A nanobody against a RelE/ParE family toxin: designs at the helical face

The site on this target is awkward because it is mostly greasy but not uniformly so. W8, L16 and I24 offer apolar surface, and P10, P21 and P22 add stiff, flat patches. Set among them are S13 and T28, which are polar, R17, which is positive, and E32, which is negative. A binder has to cover the apolar parts without stranding the charges.

The target is a type II toxin-antitoxin system toxin of the RelE/ParE family, from Gammaproteobacteria. The binder is a nanobody of 121 residues, numbered sequentially along the chain. Everything said here about structure and binding is calculated; none of it has been measured.

Target sequence: MASYELKWKPSASRELRHLPPPVIASLTTLIEGLKDNPHPSGAKKMTGMQDIWRVREGDYRVVYRISGTILTVEIIRVGHRREIYR

Starting binder sequence: QVQLQESGGGLVQAGGSLRLSCAASRSLSYVLVMNWYRQPPGMQRELVATIHESGYTTYADSVKGRFTISRDRARNTVYLQMNSLKPEDTGVYYCNALIFNEDGTTLYNYWGQGTQVTVSS

In the starting model, binder L32 (CDR1) lies against target L16 and I24. In CDR2, H52 and Y56 cover the prolines and E53 forms a salt bridge with R17. In CDR3, F100 sits among W8, S13, L16 and R17, the backbone of G104 hydrogen-bonds to S13, and T105 pairs backbone to backbone with W8 while touching P10. Each design below is compared with the parent sequence, meaning the best design so far.

1. The affinity of the F100->H/T105->S variant, set against the parent sequence, is predicted to come out far behind. Both edits are in CDR3. The parent F100 contacts W8, S13, L16 and R17, and T105 holds W8 and P10. The model finds no dependable placement for the variant, so its new contacts can't be read. Histidine is more polar than phenylalanine, which probably suits this greasy patch less well. The parent sequence is unchanged.

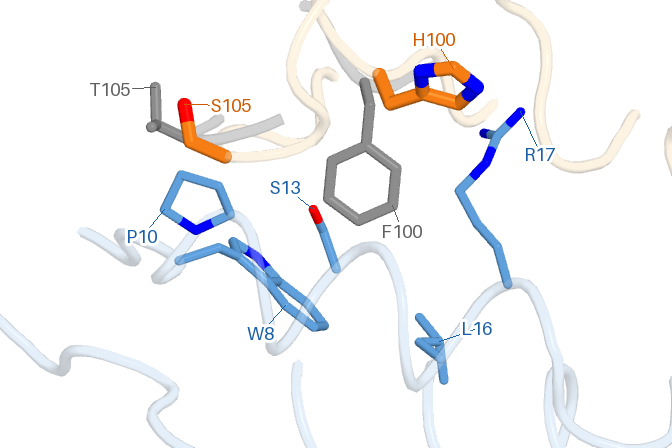
F100->H and T105->S laid onto the earlier pose, near target W8, P10, S13, L16 and R17; old side chains are gray, new ones orange and target residues blue. Throughout, dashed lines are the polar contacts of just the one model drawn; only those that persist from model to model count as bonds in the text.

2. With Y30->Q/D103->L, the association of this binder with the target is predicted to hold. Y30 (CDR1) only grazes R17, and glutamine does the same. D103 (CDR3) makes slight contact with P10, as does leucine. Neighboring H52 gains I24. Both positions seem to sit at the margin, where a change of side chain matters little. The edits are not carried forward.

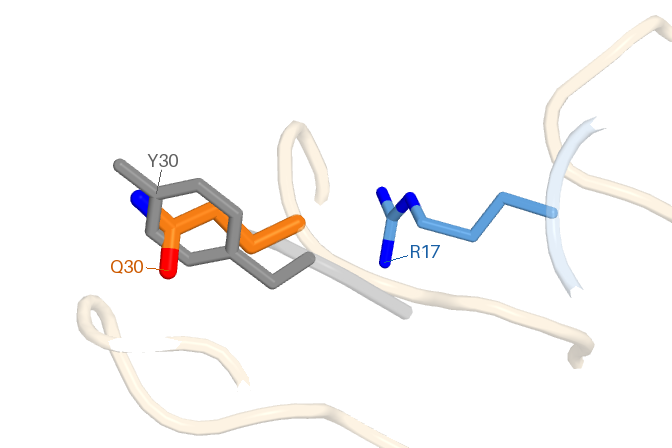
Y30->Q beside target R17.

3. The E53->P/F100->L variant was built from the parent sequence. Toward the target, it is predicted to be the weaker binder. E53 (CDR2) gives up its salt bridge with R17, since proline has no charge, and F100 gives up its place among W8, S13, L16 and R17. No reliable pose emerges for the pair. Leucine is apolar but smaller and not aromatic, so it may fill the patch less well; the share of each edit is unknown. The parent sequence stays.

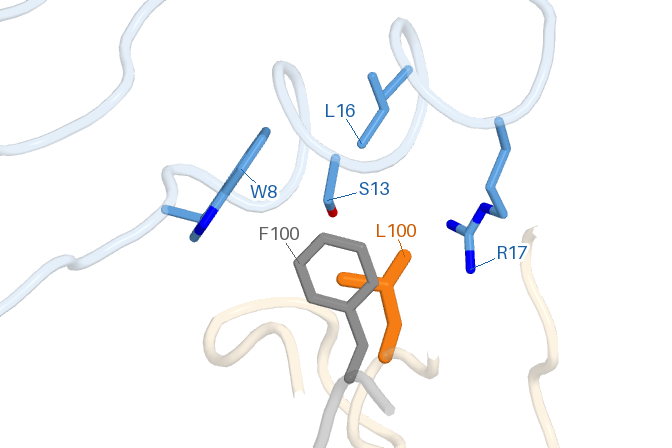
F100->L near target W8, S13, L16 and R17.

4. Introduced into the binder, L32->R/T105->Y gives an affinity that is predicted to be severely compromised. L32 (CDR1) rests on L16 and I24 in the parent, and T105 (CDR3) pairs with W8 and touches P10. With both changed, the modelled complex is too uncertain to interpret. A positive charge in place of leucine is likely a poor match for two apolar target residues. Neither edit is kept.

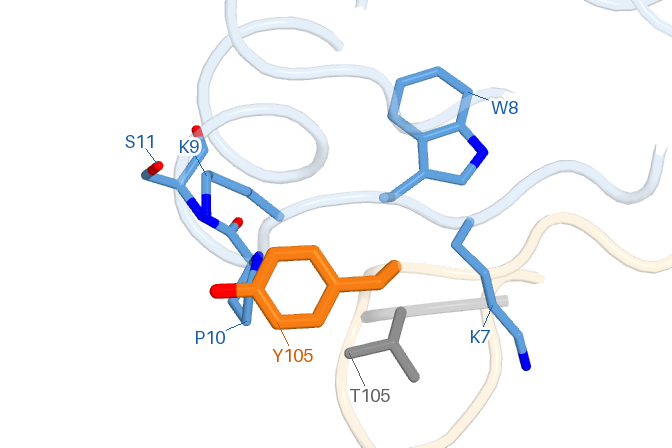
T105->Y laid onto the earlier pose, near target K7, W8, K9, P10 and S11.

5. With Y30->W/L98->K in place, the binder is predicted to outperform the parent sequence. L98 (CDR3) merely brushes T28, whereas lysine lies along T28 and E32 and forms a salt bridge with E32. W30 has no steady contact. Elsewhere, H52 gains I24 and L32 loses L16. Pairing a positive lysine with the negative E32 is the plausible source of the gain, though the edits were not separated. Both are carried forward.

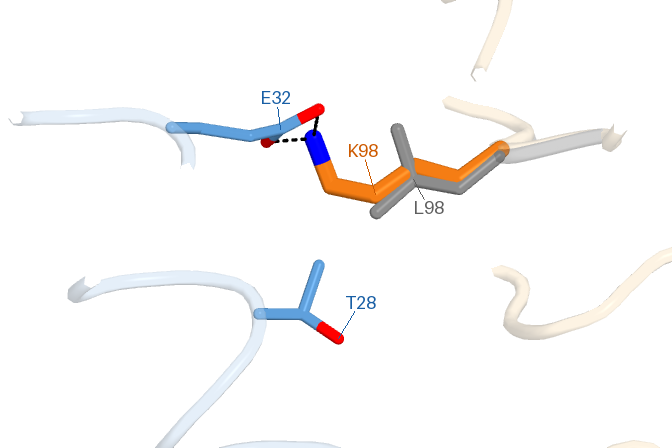
L98->K near target T28 and E32.

6. Looking at K98->S/F100->L, the predicted binding verdict is strongly unfavorable. The parent K98 bridges to E32 and covers T28, while F100 meets W8, S13 and L16. The variant has no trustworthy pose. Serine cannot replace the lysine's charge and leucine is not aromatic, so both losses may contribute. The parent sequence is retained.

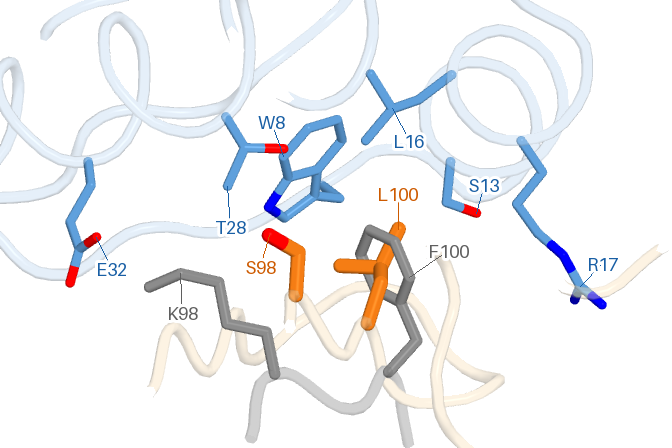
K98->S and F100->L near target W8, S13, L16, R17, T28 and E32.

7. The affinity of the W30->Y/V33->F variant, set against the parent sequence, is predicted to come out ahead. Position 30 returns to its original tyrosine, which again grazes R17. V33 (CDR1) has no steady contact, but phenylalanine reaches I24, A25 and T28. L32 regains L16, while the E53 salt bridge with R17 disappears. The larger apolar side chain at 33 probably helps by covering more of the helix, although it was not tested alone. Both edits join the parent sequence.

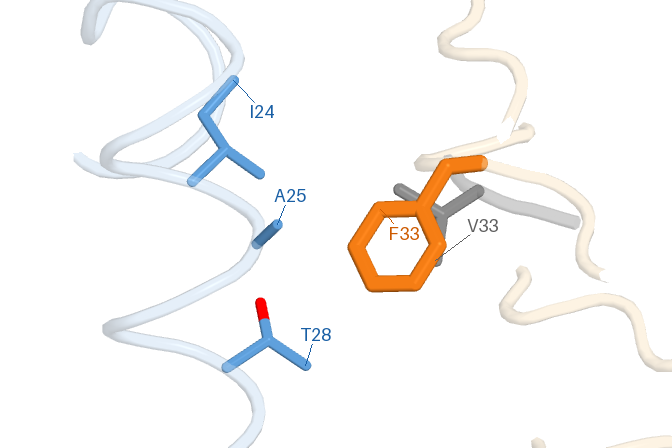
V33->F near target I24, A25 and T28.

8. With Y56->M/F100->M, the association of this binder with the target is predicted to deteriorate badly. M56 (CDR2) still covers P21 and P22, as tyrosine did. M100 keeps W8 and S13 but loses L16 and R17. Methionine is apolar yet lacks an aromatic ring, which may be what position 100 misses; a contribution from position 56 can't be excluded. The parent sequence remains as it was.

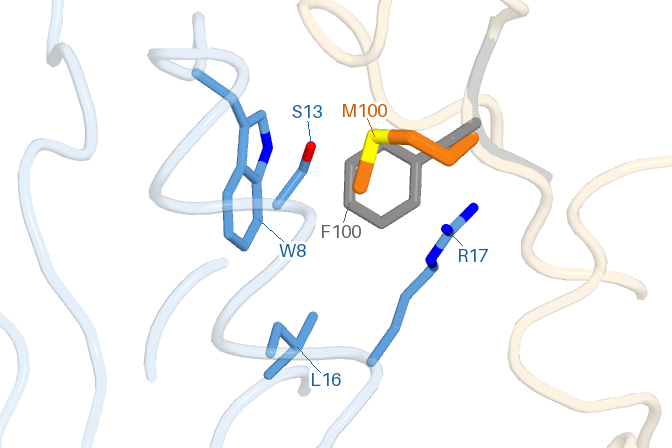
F100->M near target W8, S13, L16 and R17.

9. The F33->V/H52->R variant was built from the parent sequence. Toward the target, it is predicted to be by far the weaker binder. F33 covers I24, A25 and T28, and H52 (CDR2) lies on P21 and A25. Once both change, the model no longer commits to an arrangement. Arginine's full charge is probably unwelcome beside proline and alanine, but the smaller V33 changes at the same time. Neither edit is adopted.

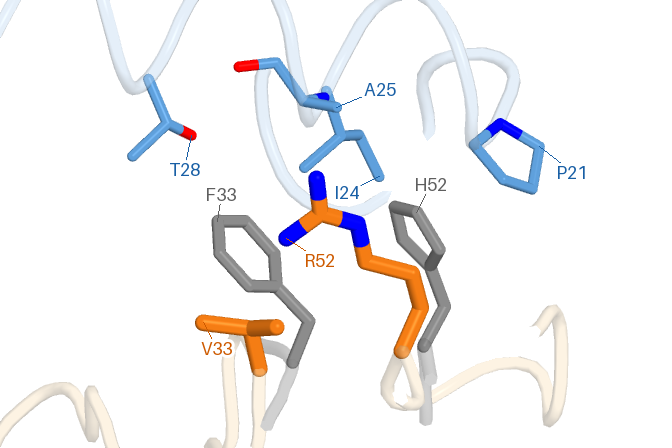
F33->V and H52->R near target P21, I24, A25 and T28.

10. Introduced into the binder, F100->V/G104->E gives an affinity that is predicted to be severely compromised. F100 fills the space by W8, S13, L16 and R17, and the backbone of G104 hydrogen-bonds to S13. The variant's pose is unresolved. Valine is much smaller than phenylalanine and likely leaves part of that surface bare, while glutamate adds both bulk and charge next door. The parent sequence carries on.

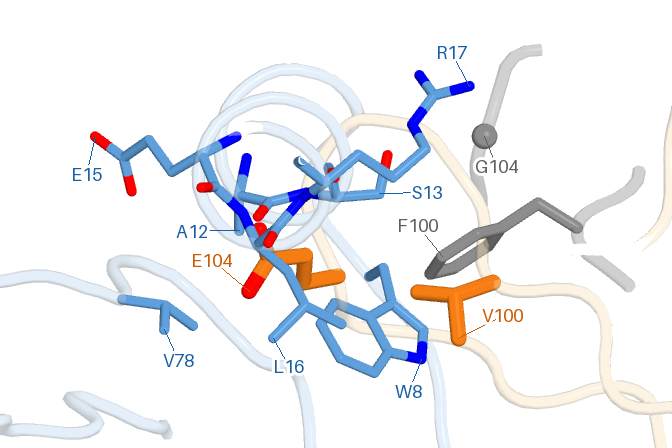
F100->V and G104->E laid onto the earlier pose, near target W8, A12, S13, E15, L16, R17 and V78.

11. With F33->S/H52->F in place, the binder is predicted to match the parent sequence. S33 loses the contacts with I24, A25 and T28. F52 keeps P21 and A25 and adds I24. The new aromatic ring may offset the one removed, since both reach the same helix. The parent sequence keeps F33 and H52.

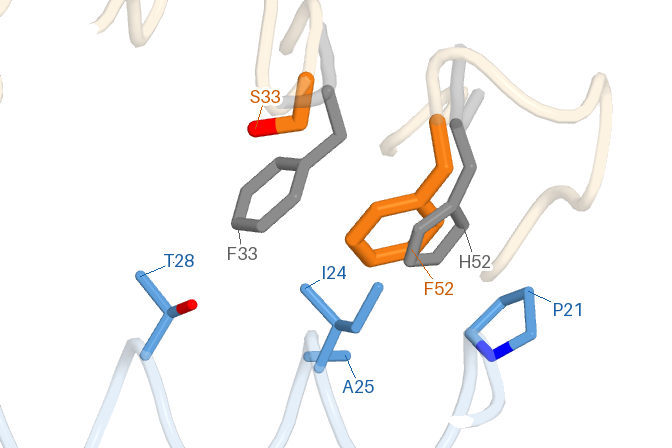
F33->S and H52->F near target P21, I24, A25 and T28.

12. Looking at F33->S/F100->P, the predicted binding verdict is strongly unfavorable. F33 gives up I24, A25 and T28, and F100 gives up W8, S13, L16 and R17. What replaces them is unclear, because the modelled pose is unreliable. Proline is smaller than phenylalanine and not aromatic, so it is unlikely to cover the same surface. The parent sequence is not altered.

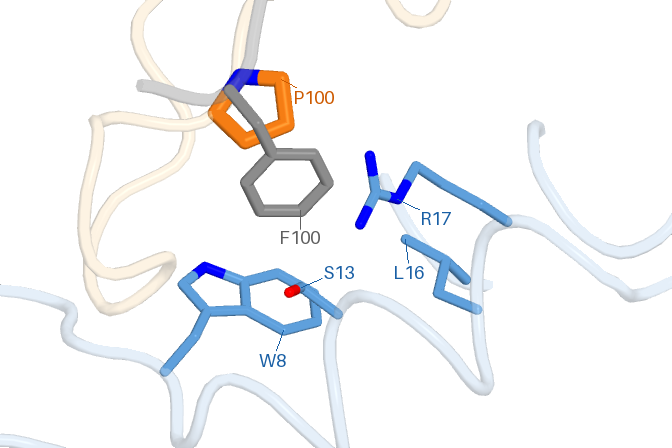
F100->P laid onto the earlier pose, near target W8, S13, L16 and R17.

13. The affinity of the H52->F/T58->R variant, set against the parent sequence, is predicted to come out ahead. F52 lies on P21, I24 and A25, where histidine reached only P21 and A25. R58 (CDR2) makes marginal contact with P22 and A25, where threonine had none. L32 also gains R17. The more apolar F52 is the likelier contributor, though the edits arrived together. Both are carried forward.

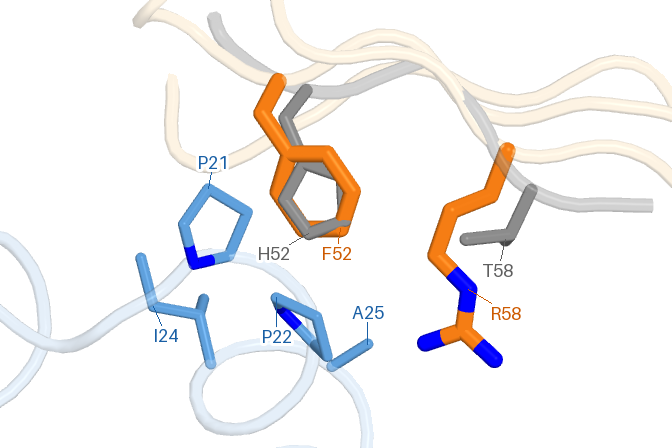
H52->F and T58->R near target P21, P22, I24 and A25.

14. With R58->V/D103->E, the association of this binder with the target is predicted to hold. V58 loses the light touch on P22 and A25, and E103 grazes P10 just as aspartate did. Little contact is at stake at either position, which probably explains the small effect. R58 and D103 stay in the parent sequence.

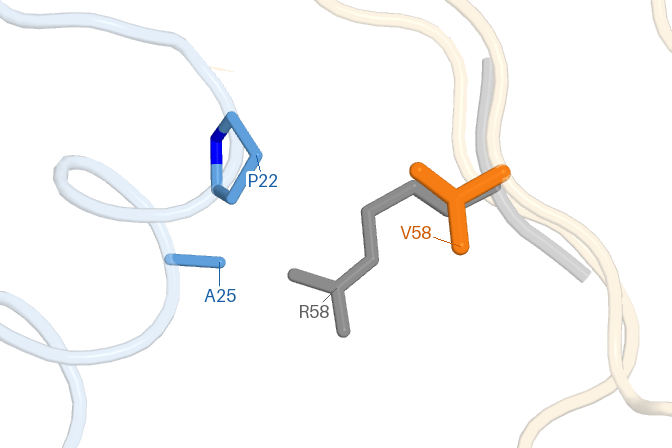
R58->V near target P22 and A25.

15. The S54->F/F100->P variant was built from the parent sequence. Toward the target, it is predicted to be much the weaker binder. S54 (CDR2) only skims P21, while F100 holds W8, S13, L16 and R17. No settled pose is available afterward. Losing the aromatic ring at 100 is a likely factor, but the bulky F54 may also matter. The parent sequence stands.

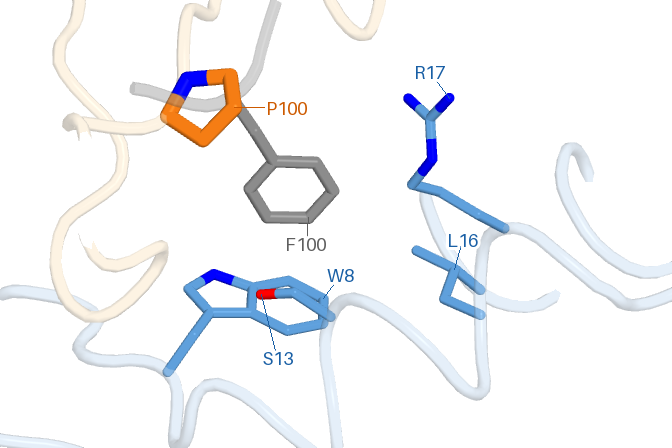
F100->P near target W8, S13, L16 and R17.

16. Introduced into the binder, R58->I/K98->R gives an affinity that is predicted to be conserved. I58 sits more firmly on P22 than arginine did. R98 keeps the salt bridge with E32 but loses the contact with T28. Arginine and lysine share a positive charge, which plausibly makes them interchangeable here. The parent sequence retains R58 and K98.

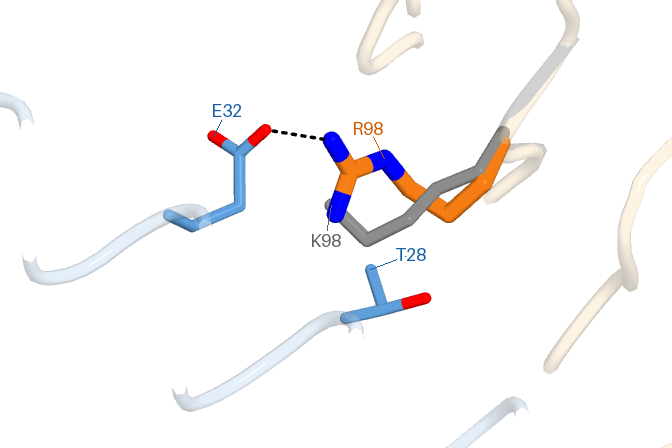
K98->R near target T28 and E32.

17. With L32->Q/Y56->F in place, the binder is predicted to underperform the parent sequence by a wide margin. Q32 keeps I24 but loses L16 and R17. F56 keeps P21 but loses P22, and F100 also loses R17. Polar glutamine is probably a poor substitute for leucine against L16, though the two edits can't be told apart. Neither is kept.

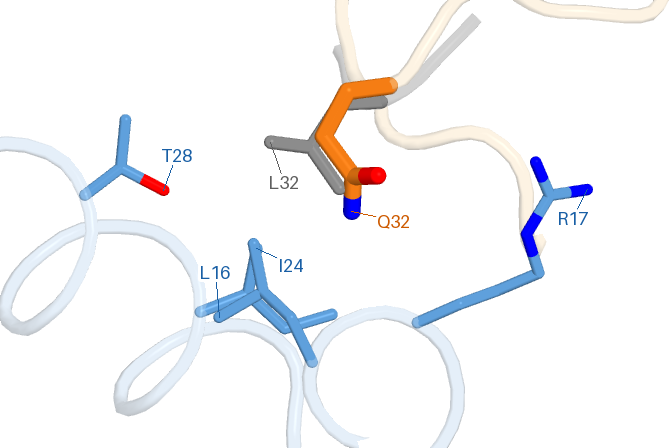
L32->Q near target L16, R17, I24 and T28.

18. Looking at K98->V/I99->L, the predicted binding verdict is neutral. Valine gives up the salt bridge with E32 and only brushes T28; position 99 (CDR3) has no steady contact with either residue. The contacts don't explain why losing the salt bridge costs so little. The parent sequence keeps K98 and I99.

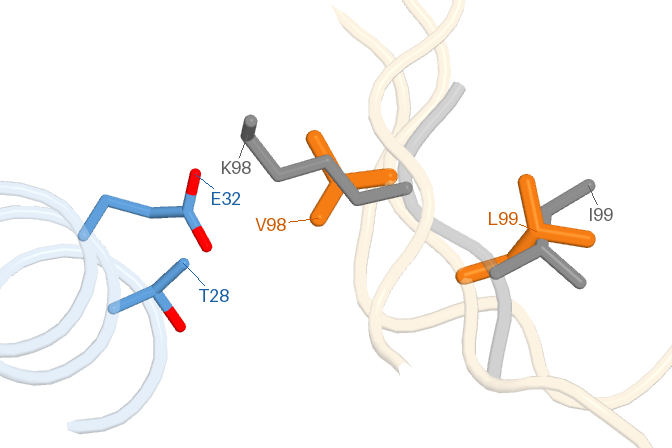
K98->V and I99->L near target T28 and E32.

19. The affinity of the G104->T/T105->D variant, set against the parent sequence, is predicted to come out far behind. In the parent, the backbone of G104 hydrogen-bonds to S13, and T105 pairs with W8 through the backbone and touches P10. The variant yields no usable pose. Aspartate's negative charge is probably ill suited to a spot beside W8 and P10, and the bulkier T104 may add to the trouble. The parent sequence is unchanged.

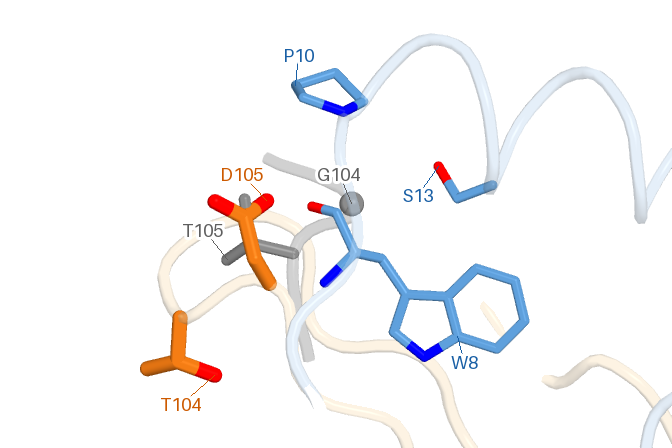
G104->T and T105->D near target W8, P10 and S13.

The best design overall is the one from paragraph 13. It differs from the start by V33->F, H52->F, T58->R and L98->K, and is predicted to bind far better than the start.

Final binder sequence: QVQLQESGGGLVQAGGSLRLSCAASRSLSYVLFMNWYRQPPGMQRELVATIFESGYTRYADSVKGRFTISRDRARNTVYLQMNSLKPEDTGVYYCNAKIFNEDGTTLYNYWGQGTQVTVSS

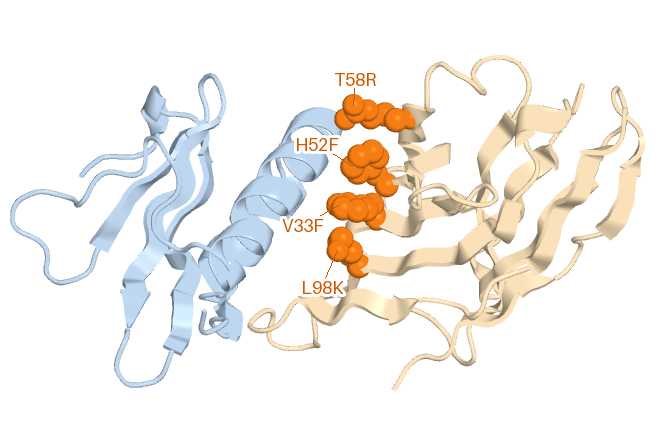
The whole final complex, with the target pale blue, the binder pale orange and the changed side chains as orange spheres.

What this target wants from a binder

The predictions favor a large, apolar aromatic at position 100, set among W8, S13, L16 and R17. Histidine, leucine, methionine, valine and proline all coincide with weaker predicted binding, though always alongside a second edit. They also favor leaving G104 and T105 alone, since their backbones hold S13 and W8; every design that changes either does badly, again never in isolation.

At position 32, the predictions favor an apolar side chain against L16 and I24, and both the charged and the polar replacement appear in poor designs. Phenylalanine at 52 suits P21, I24 and A25, while arginine there appears in a poor design. Phenylalanine at 33 adds cover on the same helix, but serine is tolerated when F52 is present. Y56 covers the prolines and is best kept, with the caution that its edits were never separated from others.

A positive side chain at 98 can pair with E32, yet valine is predicted to do about as well, so that salt bridge looks helpful rather than essential. The one between E53 and R17 likewise disappears in a design that improves. Positions 30, 58 and 103 tolerate varied side chains and are reasonable places to adjust other properties. Above all, avoid putting charge or polarity where the binder meets the apolar surface, and avoid shrinking F100.